Biochemist: The target is a histidine-containing phosphotransfer protein from flowering plants, and the site is a mostly helical surface with an adjoining loop.

Target sequence: MEVGQMQRRLVDYTKSLFMEGFLDAQFLQLQQLQDESNPDFVVEVVSLFFDDSEKLLNDLTMALDQPNVDFKKVDAHVHQLKGSSSSIGAQRVKNACIAFRSFCEEQNIDATLRCLQQVKQEYYLVKNKLETMLRLEQQIVAAGGSIPMIELGF

Starting nanobody: QVQLQESGGGLVQAGGSLRLSCAASGRTFSILAMAWFRQTPGKEREFVAAINWKSGKTLYADSVKGRLTISRGNAKNTVSLQMNVLKPDDTAVYYCAALAGVEGGLFRYWGQGTQVTVSS

Co-folded model of the target and the binder:
């Protein structure tokens, strides 16, 4: 596949992630800070987000599996996940965390368990999409091409 | 976990210059990027400039290109904003922001802000 075709595929894919609300402008700023002297910047940031998020989801699952749920502990974990999602621009995960925190305040265990499943679904969905985007970038770099600048204007 | 402290704001006549500084402090963190935002009353915070901490790559809002310069400061974990040829439209509270890896996640931290006022 030609480099130009790979670049067009990446641009189209990335635009769809913004249009569908998986990513917001915070993520675009991260992409715009990456250059040839630090070509792994976005990968580094995304990797920290993945590692942190999966640890927090594990901790949430364990905390909610207790006979007496400590909603302060659950809320603290959700707050951290909301913060990480906001920082990377993972808009859908952030929004799911907002709802989750509301039910933690109400101490509604059934709603909280449903929110955990929703947050997991949104997280793994955006993780898959980000991994796909990063693989497309790697293909371009391996072919000697540069990663195109993304503009959200049509 | 991370605290940001801005300094260097003040009153200046149009065409003048100011240099803002921001220092990050706290326990166990690594900076990935730092940025400046600004806000006027009744409006949302507006992006001004950012710097990739490792590479030094900079990014600027169109409204400030050529007039404002973001750079790493002389002190550890410090960022500066050199502001030249200031206009009344640059009047705002300027906020420092940091994207940092900390124990427990990836976070964006904000300073308390420093007022810049440009008189005509």
């Amino acid at each position: 596949m030609e480099v130009g075709q790979m670049q067009r595929r990446l641009v189209d894919y990335t635009k769809s992630l913004f249009m569908e609300g998986f990513l917001d402008a915070q993520f675009l700023q991260l992409q715009q800070l990456q250059d040839e002297s630090n070509p792994d910047f976005v990968v580094e940031v995304v990797s920290l987000f993945f590692d942190d998020s999966e640890k927090l989801l594990n901790d949430l699952t364990m905390a909610l599996d207790q006979p007496n749920v400590d909603f302060k502990k659950v809320d603290a974990h959700v707050h951290q996940l909301k913060g990480s999602s906001s920082s990377i621009g993972a808009q859908r995960v952030k929004n799911a965390c907002i709802a989750f925190r509301s039910f933690c305040e109400e101490q509604n265990i059934d709603a909280t368990l449903r929110c955990l499943q929703q947050v997991k679904q949104e997280y793994y969905l955006v993780k898959n999409k980000l991994e796909t985007m990063l693989r497309l970038e790697q293909q371009i770099v391996a072919a000697g091409g540069s990663i195109p600048m993304i503009e959200l204007g049509f | 976990q991370v605290q940001l402290q801005e300094s260097g704001g003040g009153l200046v006549q149009a065409g003048g210059s100011l240099r803002l500084s921001c220092a990050a402090s706290g326990r166990t963190f690594s900076i990935l990027a730092m940025a400046w935002f600004r806000q006027t009353p009744g409006k949302e915070r507006e992006f001004v400039a950012a710097i990739n901490w490792k590479s030094g790559k900079t990014l600027y809002a169109d409204s400030v290109k050529g007039r404002l310069t973001i750079s790493r400061g002389n002190a550890k974990n410090t960022v500066s904003l050199q502001m030249n040829v200031l206009k009344p439209d640059d009047t705002a509270v300027y906020y420092c922001a940091a994207l940092a890896g900390v124990e427990g996640g990836l976070f964006r931290y904000w300073g308390q802000g420093t007022q810049v006022t440009v008189s005509s």

How do they meet?

Structural biologist: All the structures and binding outcomes here are computed, not measured. Numbering runs sequentially along each chain. The binder's CDR2 sits by target L33, F41 and the loop around N38, while its CDR3 reaches target Q26, Q80, S84 and S87. Each step modifies the parent sequence, the best design so far.

Biochemist: What does the first step, A50W/N52L in CDR2, do?

Structural biologist: It is predicted to weaken binding, so the parent sequence stays. W50 adds a hydrogen bond to target Q29, but leucine's hydrocarbon side chain cannot reproduce the bonds from binder N52 to target N38 and the L33 backbone. Either change could be responsible.

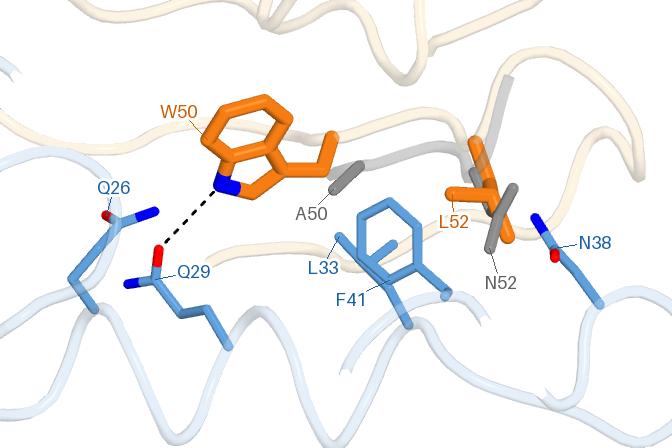
A50W/N52L near target Q29, L33 and N38, with old side chains gray, new ones orange and target residues blue. Throughout, dashed lines are the polar contacts of just the one model drawn; the text goes by what most predictions agree on, which may be fewer bonds.

Biochemist: And F107G in CDR3?

Structural biologist: This is expected to help, and it is carried forward. Phenylalanine rests against target Q80, whereas glycine makes no lasting contact. A hydrophobic ring may be a poor partner for that polar spot.

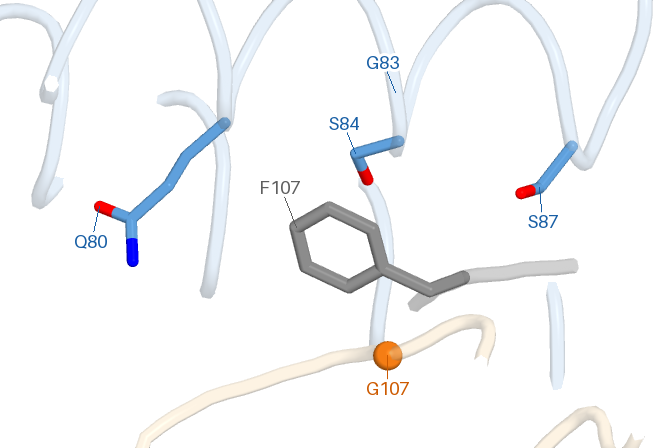
F107G beside target Q80, S84 and S87.

Biochemist: What about G101A/G105R, in the same loop?

Structural biologist: The predicted effect is positive, and both join the parent sequence. The glycines hardly reach the target. Now A101 lays its methyl group on target L48, and R105 lies along target Q80 and D52, forming a salt bridge with the latter. Hydrophobic contact and charge pairing could both contribute.

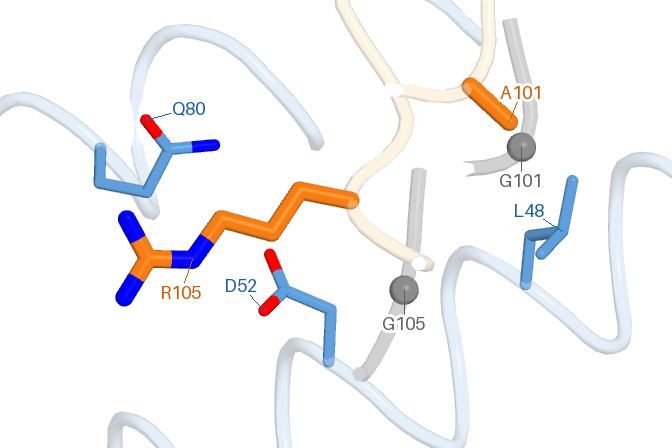
G101A/G105R with target L48, D52 and Q80.

Biochemist: How does A33F/N52S/V102D fare, with one change in each CDR?

Structural biologist: Predicted binding is about the same, so it is not kept. F33 spreads over target Q29, L30 and L33, while S52 loses the asparagine's hydrogen bonds, so gains and losses may cancel. Binder position 102 has no stable contact either way.

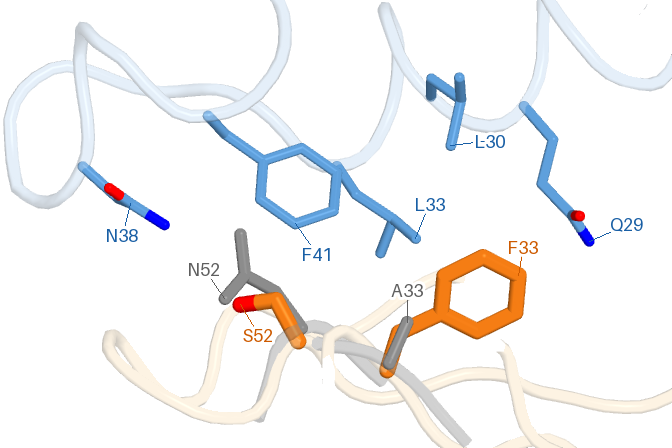
A33F/N52S among target Q29, L30, L33 and N38.

Biochemist: What happens with N52L alone?

Structural biologist: It is expected to hurt. Leucine still touches target L33 and F41, but both hydrogen bonds disappear. Since serine also loses them and is tolerated in combination, I infer a preference for a compact polar residue, without a strict need for those bonds.

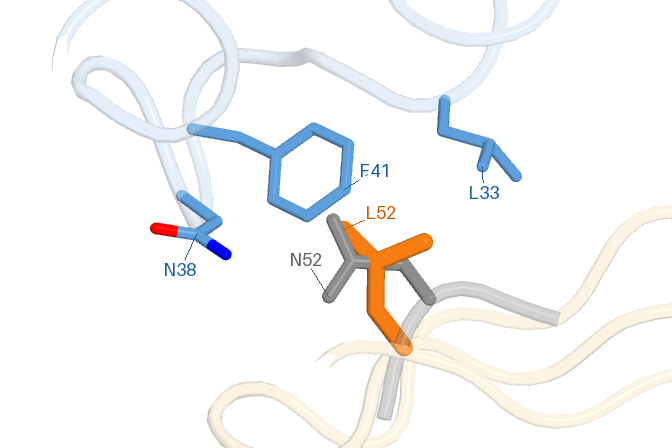
N52L beside target L33, N38 and F41.

Biochemist: And G107L/R108Y in CDR3?

Structural biologist: That design is expected to be a weaker binder. L107 puts a hydrophobic group back against target Q80. Y108 leans on target S87 but lacks the arginine's hydrogen bonds to target Q26 and S87. This step cannot separate the two effects.

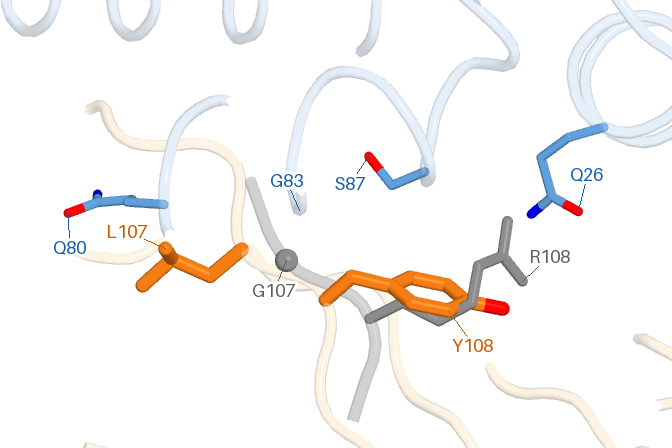
G107L/R108Y near target Q26, Q80 and S87.

Biochemist: What comes of S55L/G104Y/L106V, across CDR2 and CDR3?

Structural biologist: The predicted effect is neutral, and the parent sequence stands. Binder position 55 trades target S37 for D35. Y104 gains contact with target L48, while the shorter V106 keeps that residue but lets go of target V45 and S87, perhaps an even exchange.

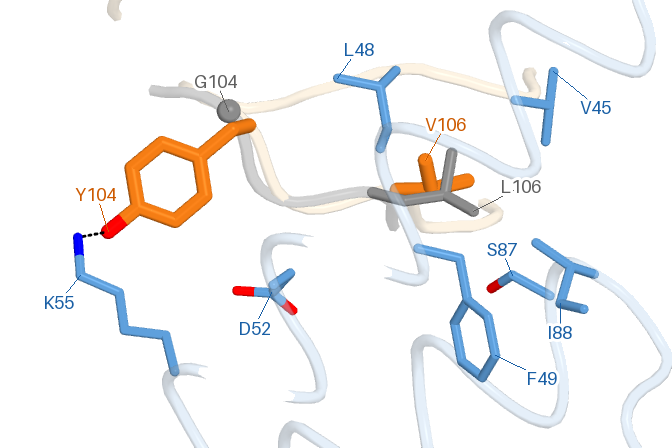
G104Y/L106V with target V45, L48 and S87.

Biochemist: What about G107K by itself?

Structural biologist: Binding is expected to stay much the same, so glycine remains. Lysine only grazes target Q80, and binder R108 loses its hydrogen bonds to target S87. Binder position 107 seems to accept a long polar side chain that does not press on the target.

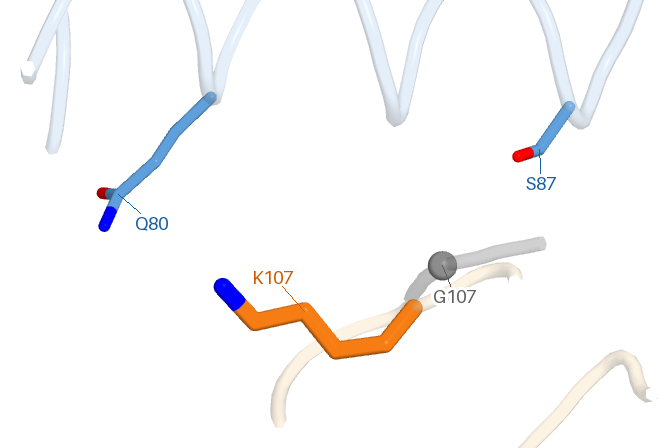
G107K near target Q80 and S87.

Biochemist: And I51W/L99I/R108L, in CDR2 and CDR3?

Structural biologist: It is predicted to diminish binding sharply. I99 loses the leucine's contact with target V45, and L108 keeps a backbone hydrogen bond to target S87 but has none to target Q26. Binder position 51 scarcely meets the target, though tryptophan could disturb the nanobody's own packing. Any of the three may contribute.

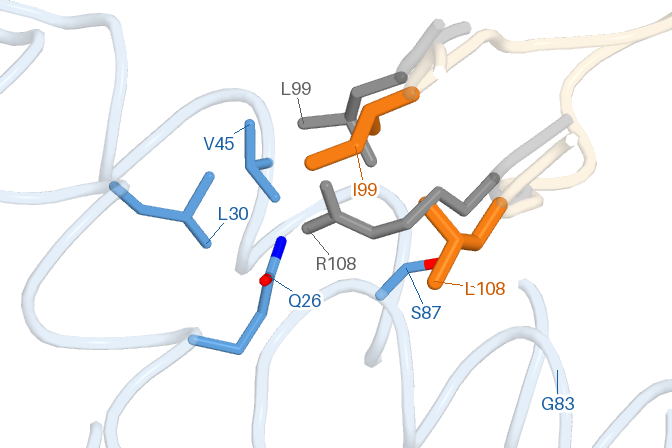
L99I/R108L with target Q26, V45 and S87.

Biochemist: How about S55N/R105T, in those same loops?

Structural biologist: The predicted effect is negative. N55 gains hydrogen bonds to target D35 and S37, while T105 replaces the salt bridge to target D52 with a hydrogen bond. The lost charge pairing may outweigh the additions, but neither change is isolated.

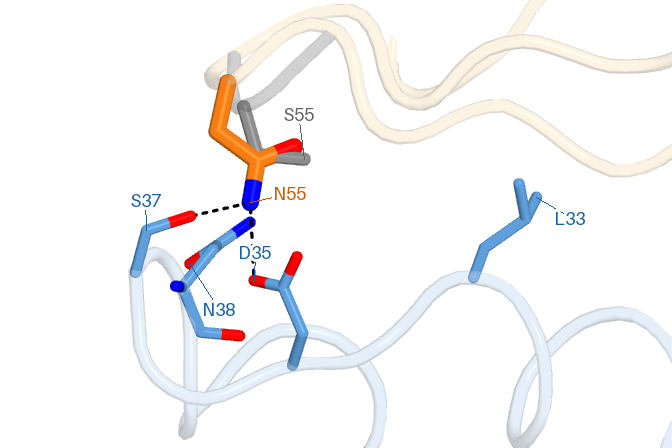
S55N beside target D35, S37 and N38.

Biochemist: What does A33M/G104E do, in CDR1 and CDR3?

Structural biologist: It leaves predicted binding essentially unchanged and is set aside. Methionine reaches target L33 better than alanine does, and E104 only brushes target L48, finding no charged partner. More contact does not automatically improve a design.

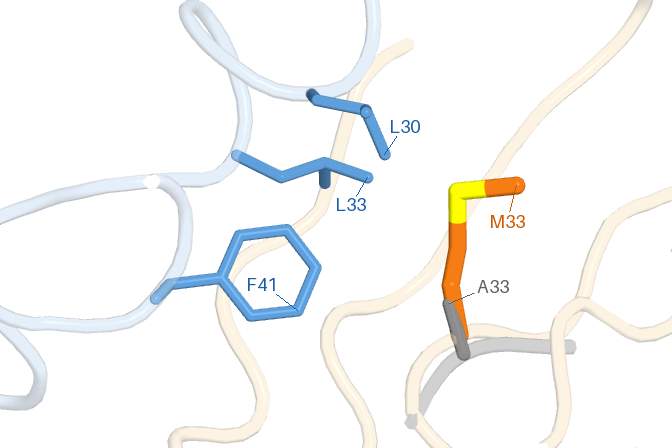
A33M near target L30, L33 and F41.

Biochemist: And L32I/A33L/L99T, also in CDR1 and CDR3?

Structural biologist: No clear difference is predicted, so the parent sequence holds. Binder I32 settles on target F41, and the new leucine on target L33. T99 gives up target V45, a loss the CDR1 contacts may offset.

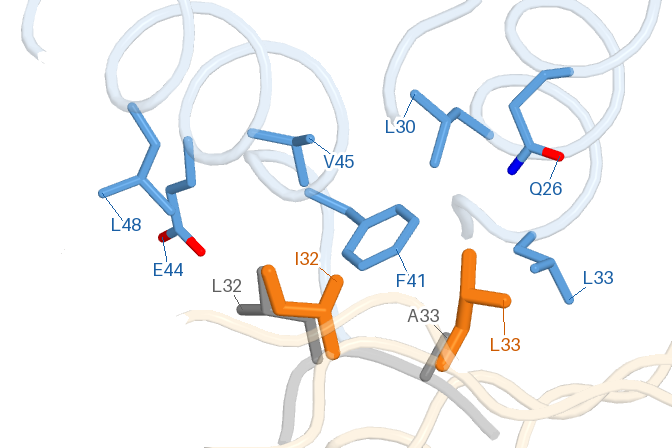
L32I/A33L with target L33, F41 and V45.

Biochemist: What about K54N/R105K, in CDR2 and CDR3?

Structural biologist: The pair is predicted to weaken binding. N54 draws away from target N38. K105 remains against target D52 but forms no salt bridge, so keeping a positive charge does not guarantee keeping the interaction. Either loss might matter.

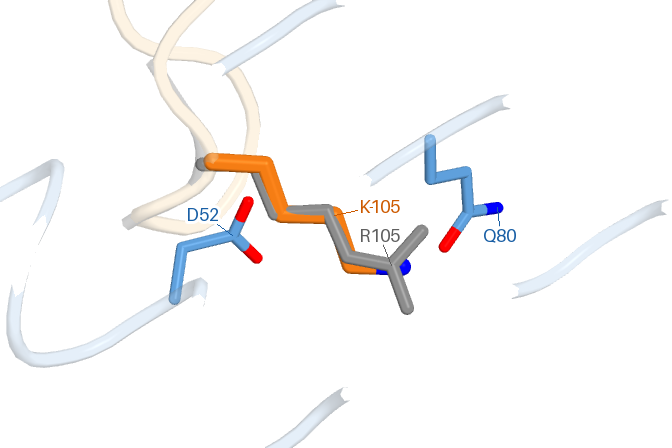
R105K beside target D52 and Q80.

Biochemist: How does L32I/S55P/L99Q turn out, spanning all three CDRs?

Structural biologist: It is expected to be a much weaker binder. I32 meets target F41, and P55 meets target S37 and N38. Q99 leaves target V45 for hydrogen bonds to target Q26 and the S87 backbone. Burying a polar amide may be costly, or proline may strain CDR2, where N52 loses its bond to target N38.

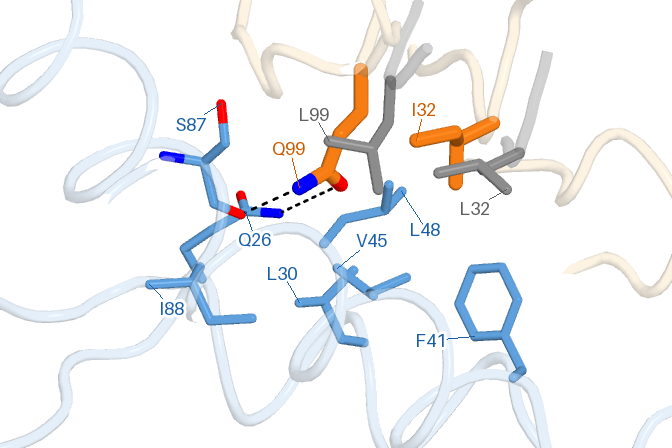
L32I/L99Q among target Q26, F41, V45 and S87.

Biochemist: And L32Y/A33T/R108Y, in CDR1 and CDR3?

Structural biologist: This is predicted to boost binding, and it becomes the parent sequence. Y32 covers target F41, E44, V45 and L48, which leucine only skims, and T33 fits against target L33 and F41. Y108 exchanges hydrogen bonds for packing against target Q26 and S87. A broad ring at binder position 32 plausibly suits that largely hydrophobic helix face, but the credit belongs to the set.

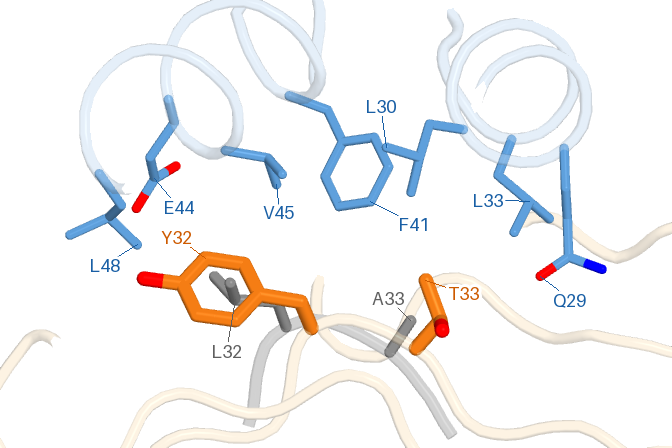
L32Y/A33T with target L33, F41, E44, V45 and L48.

Biochemist: What follows from K54P/R105S, in CDR2 and CDR3?

Structural biologist: Predicted binding holds level, and neither change is kept. Binder position 54 stays at the fringe of target N38. S105 hydrogen bonds to both target D52 and Q80, which may make up for the salt bridge.

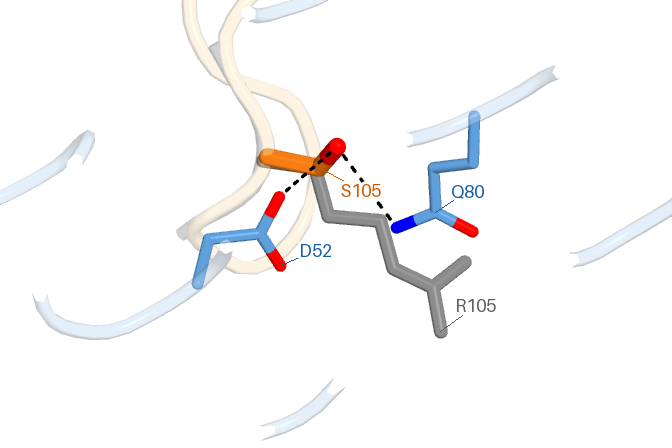
R105S beside target D52 and Q80.

Biochemist: And I51Y/L99F, in the same two loops?

Structural biologist: The predicted effect is strongly negative. F99 keeps target V45 and S87 and adds target L30 and F41, while binder N52 loses touch with that F41. Y51 has no persistent target contact. The contacts do not explain so large a drop, though either ring might crowd its surroundings.

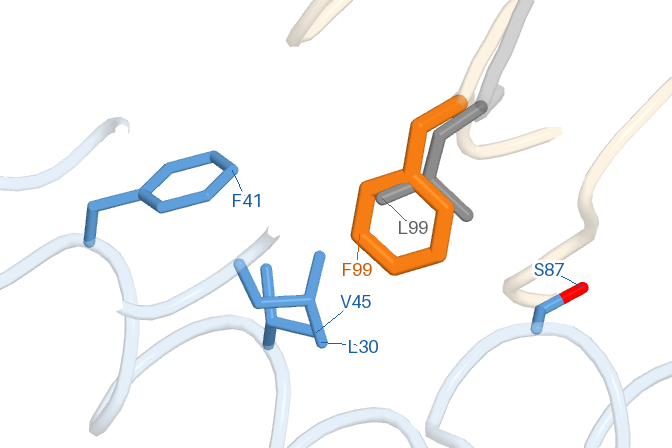
L99F among target L30, F41, V45 and S87.

Biochemist: What about T33I/A50H, in CDR1 and CDR2?

Structural biologist: Together they are expected to hurt. I33 keeps the threonine's partners and H50 adds target Q29, but binder L99 loses target S87. Bulk at binder position 50 may be unwelcome, although neither histidine nor tryptophan appears there alone.

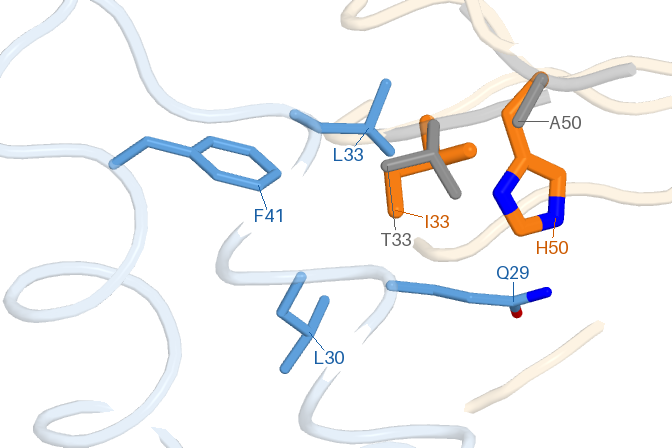
T33I/A50H near target Q29, L33 and F41.

Biochemist: Which design is best overall?

Structural biologist: The one carrying L32Y/A33T/G101A/G105R/F107G/R108Y. It is expected to be a much stronger binder than the start, and its interface is modelled with confidence.

Final sequence: QVQLQESGGGLVQAGGSLRLSCAASGRTFSIYTMAWFRQTPGKEREFVAAINWKSGKTLYADSVKGRLTISRGNAKNTVSLQMNVLKPDDTAVYYCAALAAVEGRLGYYWGQGTQVTVSS

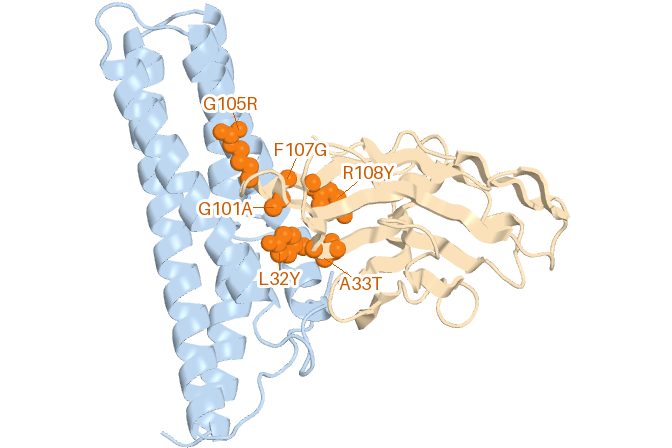
The whole final complex, with the target pale blue, the binder pale orange and side chains that differ from the start as orange spheres.

Biochemist: So what does this target want from a binder?

Structural biologist: The predictions favor covering the hydrophobic patch of target L33, F41, V45 and L48, here with the binder's aromatic Y32, small T33 and A50, and aliphatic L99 and L106. Around it, they favor a compact polar residue at binder position 52, and a polar partner for target D52 and Q80 at position 105, where arginine works and serine is tolerated in one combination. Binder Y108 lies against target Q26 and S87, while binder K57 and L59 hold the edge at target D35 and Q32.

The clearest things to avoid in the binder are leucine at 52 and phenylalanine at 107. Bulky residues at 50, aromatics at 51 and most replacements tried for L99 also look unfavorable, though that evidence comes only from combined changes.